Side-chain swaps in a minibinder against TrbA

The target was the conjugal transfer protein TrbA from Pasteurellaceae.

Target sequence: MPYQELIACNVYAIMQSKNISQNALASKMGVSKSTLSLFMNCKTSPRLEFLSKLAFALDTPLSNLFLPQNLDKQAKYYYINLLANKDTTPETNKTTVIIDLTPEQIRKLQTII

Starting minibinder: MSEKKMRELDEEIRRIEEKYFERAAELNREYVSKISNPEKARAAADLLVTLVLNMMMAHVEEVRKKAAQ

Predicted starting complex, target first:
């Protein structure tokens, strides 16, 4: 599943939990209503600057845009509608990422697993 | 630097950002589904996503520095 749908669903849930309208969010970000609407409907490939403005306007860390939210009924329907509007084919494209972890980060992961 | 080179640099950075965003979303979905404790699942996902985004920013910075040489 493309990352755009995950982020849009999470943003919708955050907006609902904080009672922020799409118009108010666009205003806080300094972008047009249409620009934000295209993002929310997964019609764009958002750049880092856009996602940073979005996180700042929502008063949340950038990482939170990628994390699952406590979905209410309305957010679940929004997510289902996004999935229903896509034509998805299986794909085997892979990217390898190598990350270095500090001893502190390793300890955190060990306590979680 | 020419306009063509600037557009090519921006497109390269855009592709890098997209790949890391895809990876962050994949890690979140895959890792969270395997951890039953919600607090631990969120902590692990937050750590992993933060690391991936930091690696993305470092990669983009390296590409920008190389282009400025």
């Amino acid at each position: 599943m493309p990352y755009q749908e995950l982020i849009a669903c999470n943003v919708y849930a955050i907006m609902q939990s904080k009672n922020i309208s799409q118009n108010a969010l666009a205003s806080k970000m300094g972008v047009s209503k249409s620009t934000l609407s295209l993002f929310m409907n997964c019609k764009t490939s958002p750049r880092l600057e856009f996602l940073s403005k979005l996180a700042f306007a929502l008063d949340t860390p950038l990482s939170n845009l990628f994390l699952p939210q406590n979905l209410d009924k309305q957010a679940k329907y929004y997510y289902i509608n996004l999935l229903a509007n896509k034509d998805t084919t299986p794909e085997t494209n892979k990217t390898t990422v190598i990350i270095d972890l500090t001893p502190e980060q390793i300890r955190k992961l060990q306590t979680i697993i | 630097m020419s306009e063509k080179k600037m557009r090519e640099l921006d497109e390269e950075i855009r592709r890098i950002e997209e790949k890391y965003f895809e990876r962050a979303a994949e890690l979140n979905r895959e890792y969270v589904s395997k951890i039953s404790n919600p607090e631990k699942a969120r902590a692990a996902a937050d750590l992993l996503v933060t690391l991936v985004l930091n690696m993305m920013m470092a990669h983009v910075e390296e590409v920008r520095k190389k282009a400025a040489q």

Every structure and binding outcome described here came from computation rather than experiment.

The first variant combined Glu22→Gln in the binder's first helix with Asp46→Ser in its second. Glu22 had rested against target Tyr3, while Asp46 had hydrogen-bonded to target Ser63 and touched Leu67. Against the target, this variant was predicted to perform better than the start, and it became the working design. In a shifted pose, Gln22 added hydrogen bonds to the backbone of target Met1 and Tyr3, Ser46 only grazed its neighbors, and binder Asn28 lost its backbone bond to target Phe66. An amide can donate hydrogen bonds where a carboxylate cannot, which may have helped, though neither swap was tested alone.

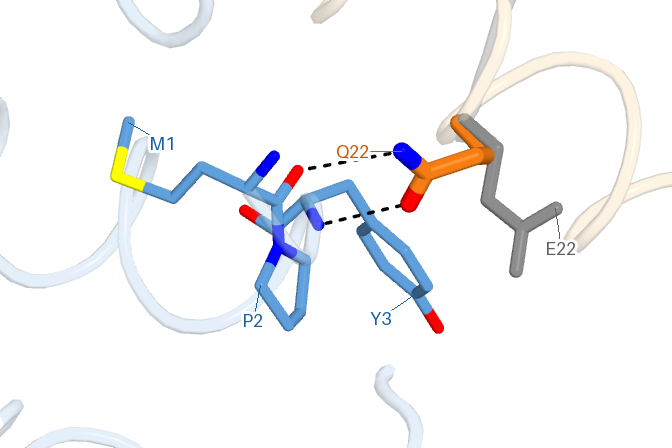
Glu22→Gln beside target Met1, Pro2 and Tyr3, with the old side chain gray, the new one orange and target residues blue. Dashes in these pictures mark polar contacts in a single prediction; some don't hold up in repeat predictions, and the text doesn't count them.

Ala24→Thr and Leu27→Phe came next, both in the first helix. Ala24 had lain against target Phe66, and Leu27 had no steady partner. What the pair did was sharply reduce predicted binding. Thr24 still met Phe66 and Phe27 reached target Ile99, but the binder moved and its Leu51 left target Leu101. The added bulk may have disturbed the fit.

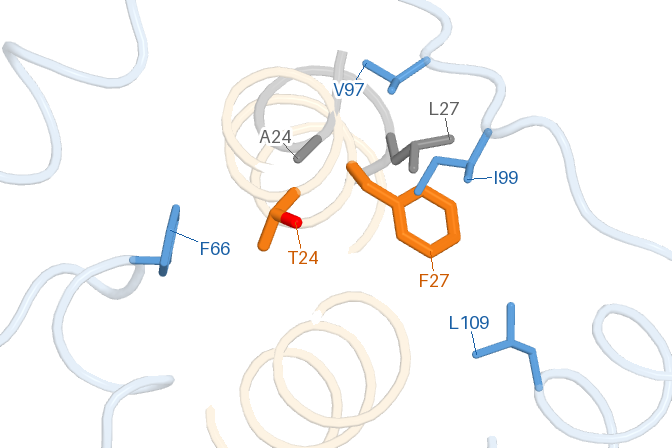
Leu27→Phe and Ala24→Thr near target Phe66, Val97, Ile99 and Leu109.

Glu18→Tyr was paired with Arg23→Leu. Glu18 had hydrogen-bonded to target Tyr3 and Ser45, whereas Arg23 had only brushed target Val97. The predicted call was weaker binding. Tyr18 touched Tyr3 without either bond, and Leu23 settled against target Lys108, Leu109 and Ile112. In this altered pose, binder Arg42 lost its hold on target Asn64, Leu67 and Pro68. New nonpolar contacts apparently did not repay the lost polar ones.

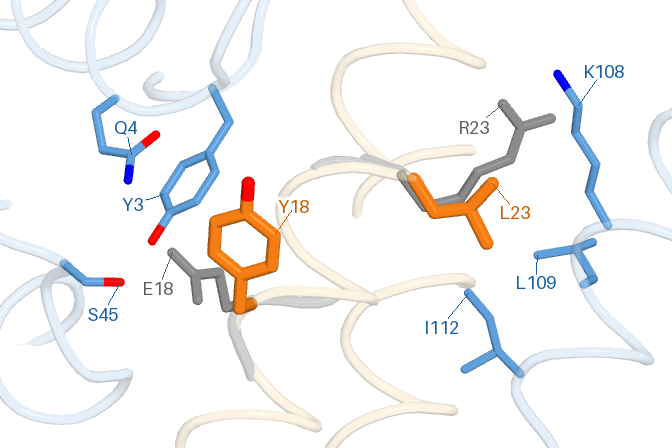
Glu18→Tyr and Arg23→Leu, with the old binder overlaid on the new pose, near target Tyr3, Ser45, Leu109 and Ile112.

Another variant carried Asp10→Asn, Arg23→Pro, Glu26→Leu and Ala44→Lys. Asp10 had formed a salt bridge with target Arg47. Arg23 had skimmed target Val97, Ala44 had skimmed Leu109 and Ile112, and Glu26 had no lasting contact. This variant was predicted to perform far worse than the working design, and no reliable complex emerged. Removing the bridge's negative charge and placing proline within a helix were both plausible causes.

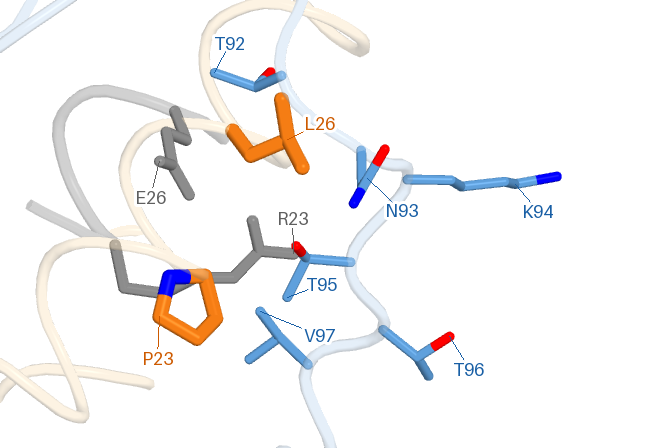
Arg23→Pro and Glu26→Leu, overlaid on the earlier pose, near the target stretch from Thr92 to Val97.

Phe21→Ala, Asn28→Ala, Arg29→Lys and Glu61→His were made together. Phe21 had nestled among target Tyr3, Arg47, Leu48, Leu51 and Phe66, Asn28 had touched target Pro68, and the other two had no steady partners. Their joint effect was to cut predicted binding steeply. In the shifted complex Ala21 reached only Tyr3 and Phe66, Ala28 met target Leu67, Lys29 grazed Pro68 and His61 stayed free. The missing ring was the likeliest cause, though this variant could not single it out.

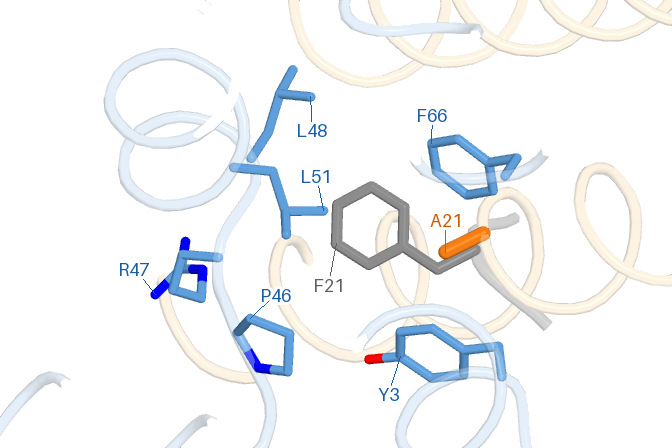
Phe21→Ala among target Tyr3, Arg47, Leu48, Leu51 and Phe66.

Phe21→Leu, on its own, placed an aliphatic side chain in that same largely hydrophobic pocket. The prediction was much weaker binding. Leu21 retained target Tyr3, Leu51 and Phe66 but lost Arg47 and Leu48, and as the pose changed, binder Glu17 also stopped packing against Leu48. Hydrophobicity alone seemed insufficient, as the pocket appeared to need the reach and flat face of the ring.

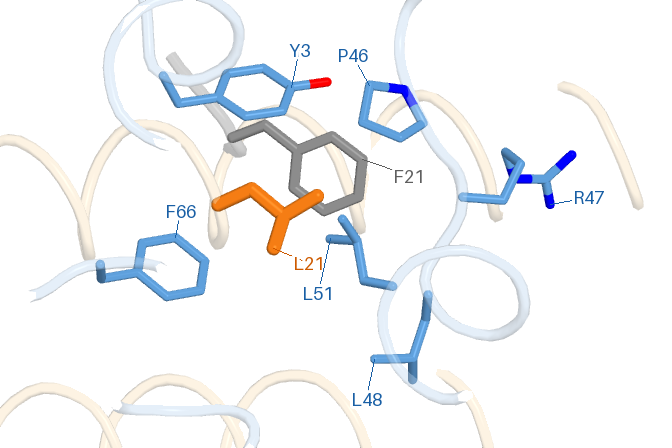
Phe21→Leu among target Tyr3, Arg47, Leu48, Leu51 and Phe66.

Glu17→Asp was joined with Ala44→Leu. Glu17 had made a salt bridge to target Arg47 and both touched Leu48 and bonded to its backbone. Ala44 had lain at the fringe of target Leu109 and Ile112. Against the target, the variant was predicted to fare far worse, with no trustworthy pose. Aspartate kept the charge but may have been too short to serve both partners, and crowding by Leu44 could not be excluded.

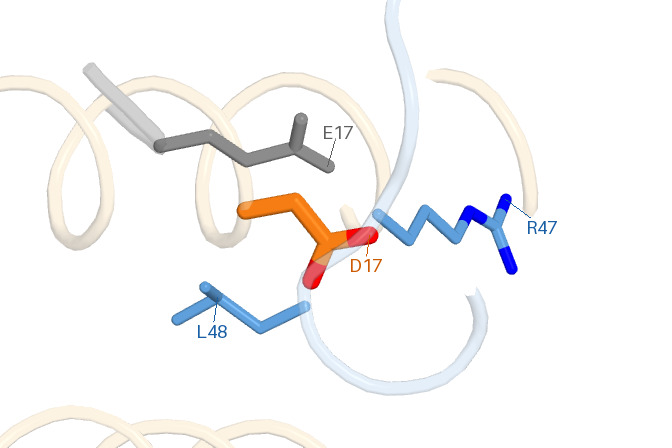
Glu17→Asp beside target Arg47 and Leu48.

Phe21→Ala was then made alone, trimming to a methyl group the side chain that lay between target Tyr3, Leu48, Phe66 and their neighbors. What it did was greatly reduce predicted binding, leaving no dependable placement for the binder. Together with the leucine result, this pointed to Phe21 as an anchor whose volume smaller residues could not supply.

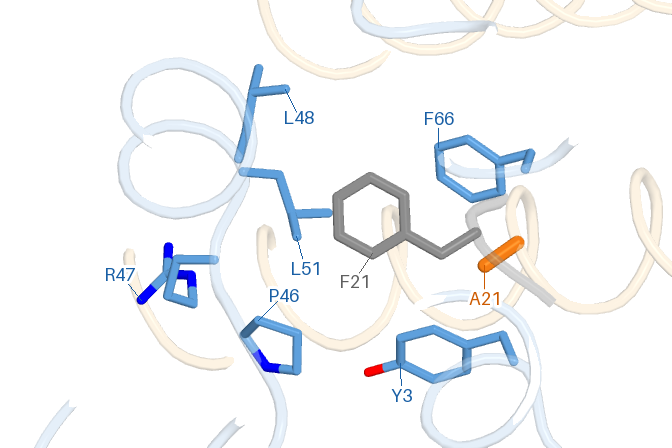
Phe21→Ala, overlaid on the earlier pose, among target Tyr3, Arg47, Leu48, Leu51 and Phe66.

Asp10→Asn returned alongside Gln22→Glu. Asp10 had paired with target Arg47, and Gln22 had bonded to the backbone of target Met1 and Tyr3. The predicted call was a large loss of binding, without a credible complex. Since the starting design had docked with Glu22, suspicion fell on the lost salt bridge, but the two effects were not separated.

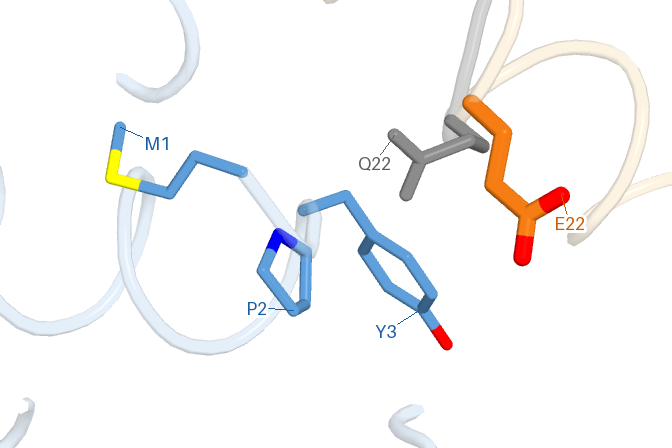
Gln22→Glu, overlaid on the earlier pose, beside target Met1, Pro2 and Tyr3.

Met56→Phe altered a second-helix residue that had leaned on target Leu48. The variant was predicted to perform far worse than the working design, and its position on the target was uncertain. A flexible methionine can adapt to a narrow space, and the rigid ring probably could not.

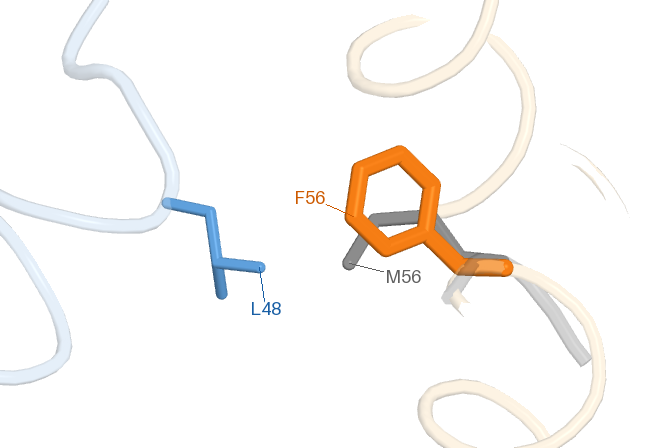
Met56→Phe, overlaid on the earlier pose, beside target Leu48.

Arg23→Ile replaced a charged residue that had scarcely reached target Val97. Its effect was to leave predicted binding about as it was, and it was not kept. The pose shifted and Ile23 did pack against Val97, but that contact seemed too peripheral to matter.

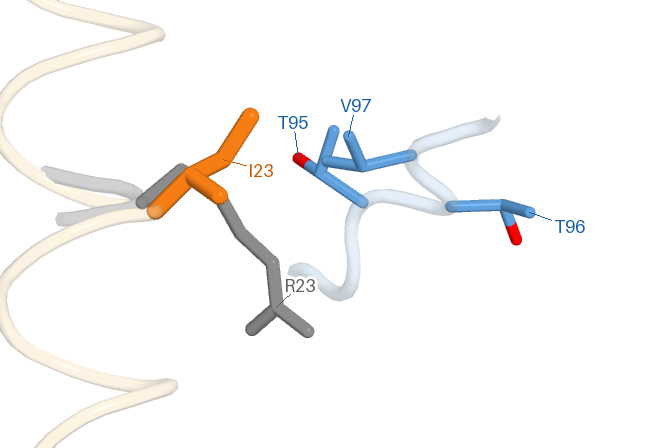
Arg23→Ile near target Thr95, Thr96 and Val97.

Arg23→Lys kept the positive charge at the same glancing contact with target Val97. The prediction was essentially unchanged binding, so Arg23 stayed. Lys23 found no steady partner in the adjusted pose, again suggesting that the interface asked little of this position.

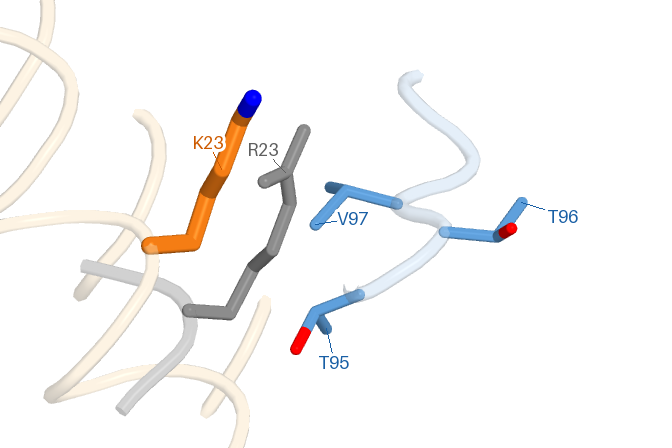
Arg23→Lys near target Thr95, Thr96 and Val97.

Glu26→His and Ala45→Tyr put a ring on each helix. Glu26 had no stable contact, and Ala45 had just reached target Leu67. Against the target, this variant was predicted to do far worse, and no convincing pose was found. Tyrosine may have been too large for the space beside Leu67, although His26 could also have contributed.

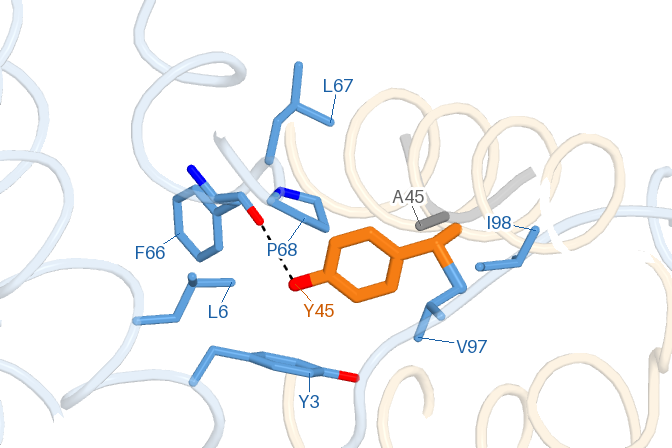
Ala45→Tyr near target Tyr3, Leu6, Phe66, Leu67 and Pro68.

Ala43→Gly removed a second-helix methyl group that had grazed target Ile112. The swap left predicted binding roughly level and was not adopted. Gly43 had no steady contact, but in a shifted pose binder Leu47 met target Ile112 and binder Leu51 met target Leu109. The methyl group appeared dispensable.

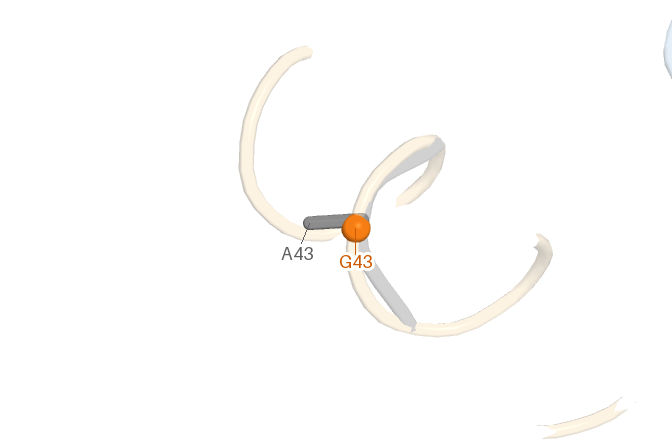
Ala43→Gly, with the old binder overlaid on the new pose and no target residue close enough to be drawn.

Glu18→Leu put a hydrocarbon in place of the carboxylate bonded to target Tyr3 and Ser45. The predicted call was much weaker binding, with no reliable pose. Like the earlier tyrosine variant, it suggested that these hydroxyl-bearing target residues favored a well-placed carboxylate over a more hydrophobic neighbor.

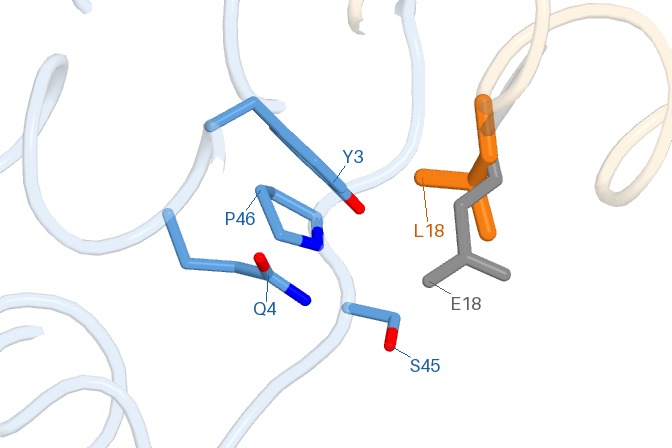
Glu18→Leu, overlaid on the earlier pose, near target Tyr3, Gln4, Ser45 and Pro46.

Arg42→Asn shortened a second-helix residue that had lain along target Leu67 and hydrogen-bonded to Asn64 and the Pro68 backbone. The variant was predicted to perform worse than the working design. The pose moved, and Asn42 made neither bond and hardly reached Leu67. Asparagine was polar but presumably lacked the length to span this site.

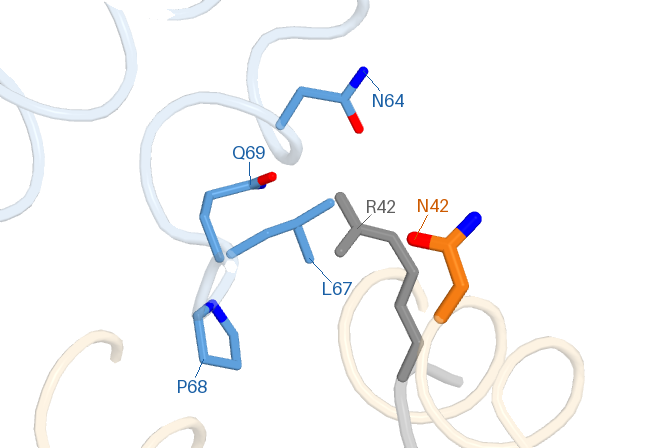
Arg42→Asn near target Asn64, Leu67, Pro68 and Gln69.

Asn28→Ser changed a first-helix residue that had rested on target Pro68. What it did was boost predicted binding, and this variant became the working design. Ser28 hydrogen-bonded to the backbone of target Phe66, and the binder resettled with its Arg29 against target Met1 and Leu6 and its Val32 against Pro68. Asn28 had made that backbone bond in some poorer variants, so the gain probably owed something to the fit that the smaller residue allowed.

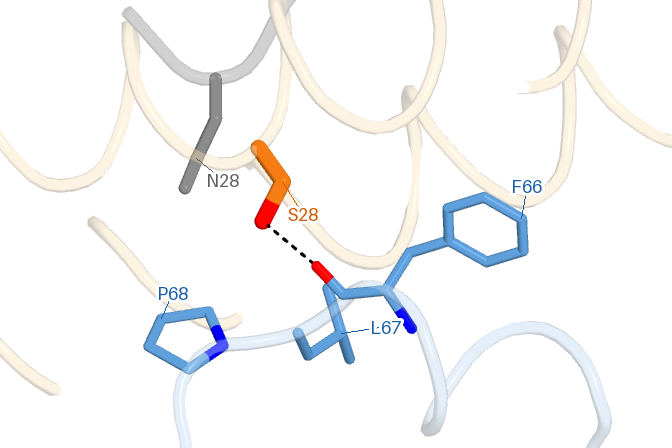
Asn28→Ser beside target Phe66, Leu67 and Pro68.

Arg29→Leu was combined with Lys40→Leu, Ala44→Val and Leu51→Gly. Arg29 had touched target Met1 and Leu6, binder Leu51 had touched target Gln105 and Leu109, and the other two had no steady partners. The prediction was stronger binding, and all four swaps entered the working design. Leu29 kept its partners and added target Leu83, while Leu40 and Val44 stayed clear of the interface. Gly51 only brushed target Ile99, and binder Leu47 gained target Leu101. Leucine plausibly suited the nonpolar patch better than arginine had, but no swap could be credited alone.

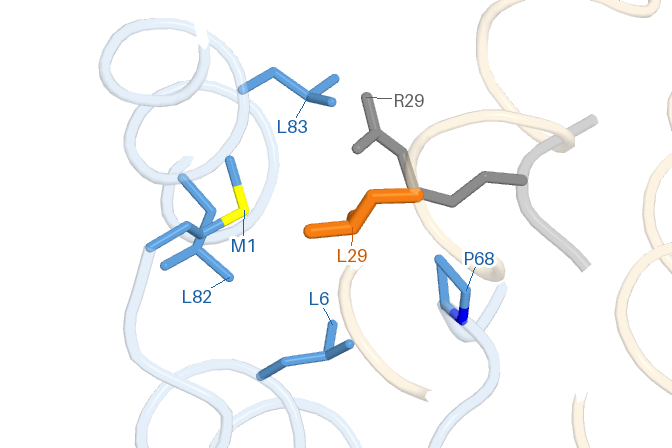
Arg29→Leu near target Met1, Leu6, Pro68, Leu82 and Leu83.

Ala24→Gly was paired with Ala45→His. Ala24 had sat against target Phe66, and Ala45 at the edge of Leu67. Against the target, the variant was predicted to perform worse than the working design. Gly24 lost its contact, while His45 bonded to the backbone of target Ser63 and pressed on Phe66 and Leu67. The binder shifted, taking its Leu29 away from target Met1 and Leu6 and its Arg42 off Leu67. The new contacts seemed to come at the expense of established ones.

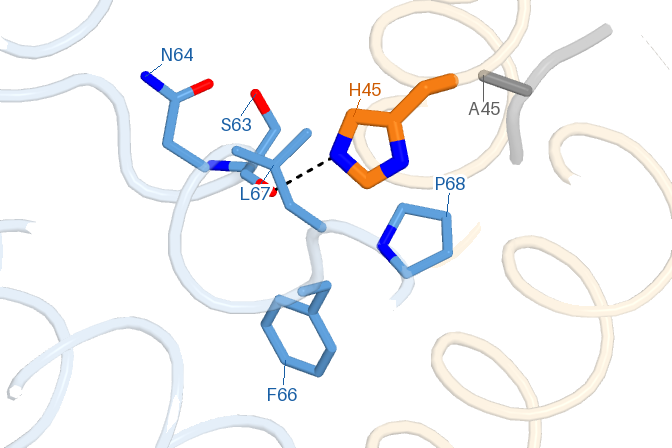
Ala45→His near target Ser63, Asn64, Phe66, Leu67 and Pro68.

The best design overall therefore carried Glu22→Gln, Asn28→Ser, Arg29→Leu, Lys40→Leu, Ala44→Val, Asp46→Ser and Leu51→Gly. It was predicted to bind far better than the start, with a confidently modelled interface.

Final sequence: MSEKKMRELDEEIRRIEEKYFQRAAELSLEYVSKISNPELARAVASLLVTGVLNMMMAHVEEVRKKAAQ

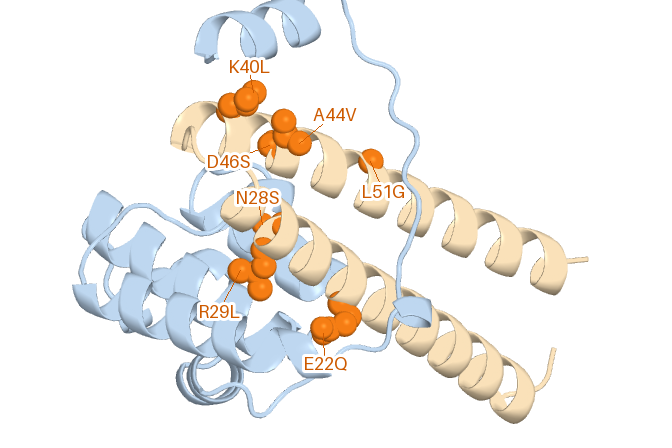
The whole final complex, with the target pale blue, the binder pale orange and the side chains that differ from the start as orange spheres.

For this target, the predictions favored an aromatic anchor at binder position 21, lodged among target Tyr3, Leu48, Leu51 and Phe66. Around it they favored a glutamate at 18 for target Tyr3 and Ser45, a flexible methionine at 56 for target Leu48, and a long arginine at 42 for target Asn64 and Pro68. A small serine at 28 suited the target's Phe66 backbone. Support from combined swaps, which was less certain, pointed to Asp10 and Glu17 for target Arg47, an amide at 22 for the target's N-terminal backbone, a nonpolar residue at 29, and alanines at 24 and 45. Positions 23 and 43 offered little gain. The predictions argued against shrinking the anchor, removing or shortening the polar side chains at 18 and 42, and adding bulk that bought new contacts by displacing the existing fit.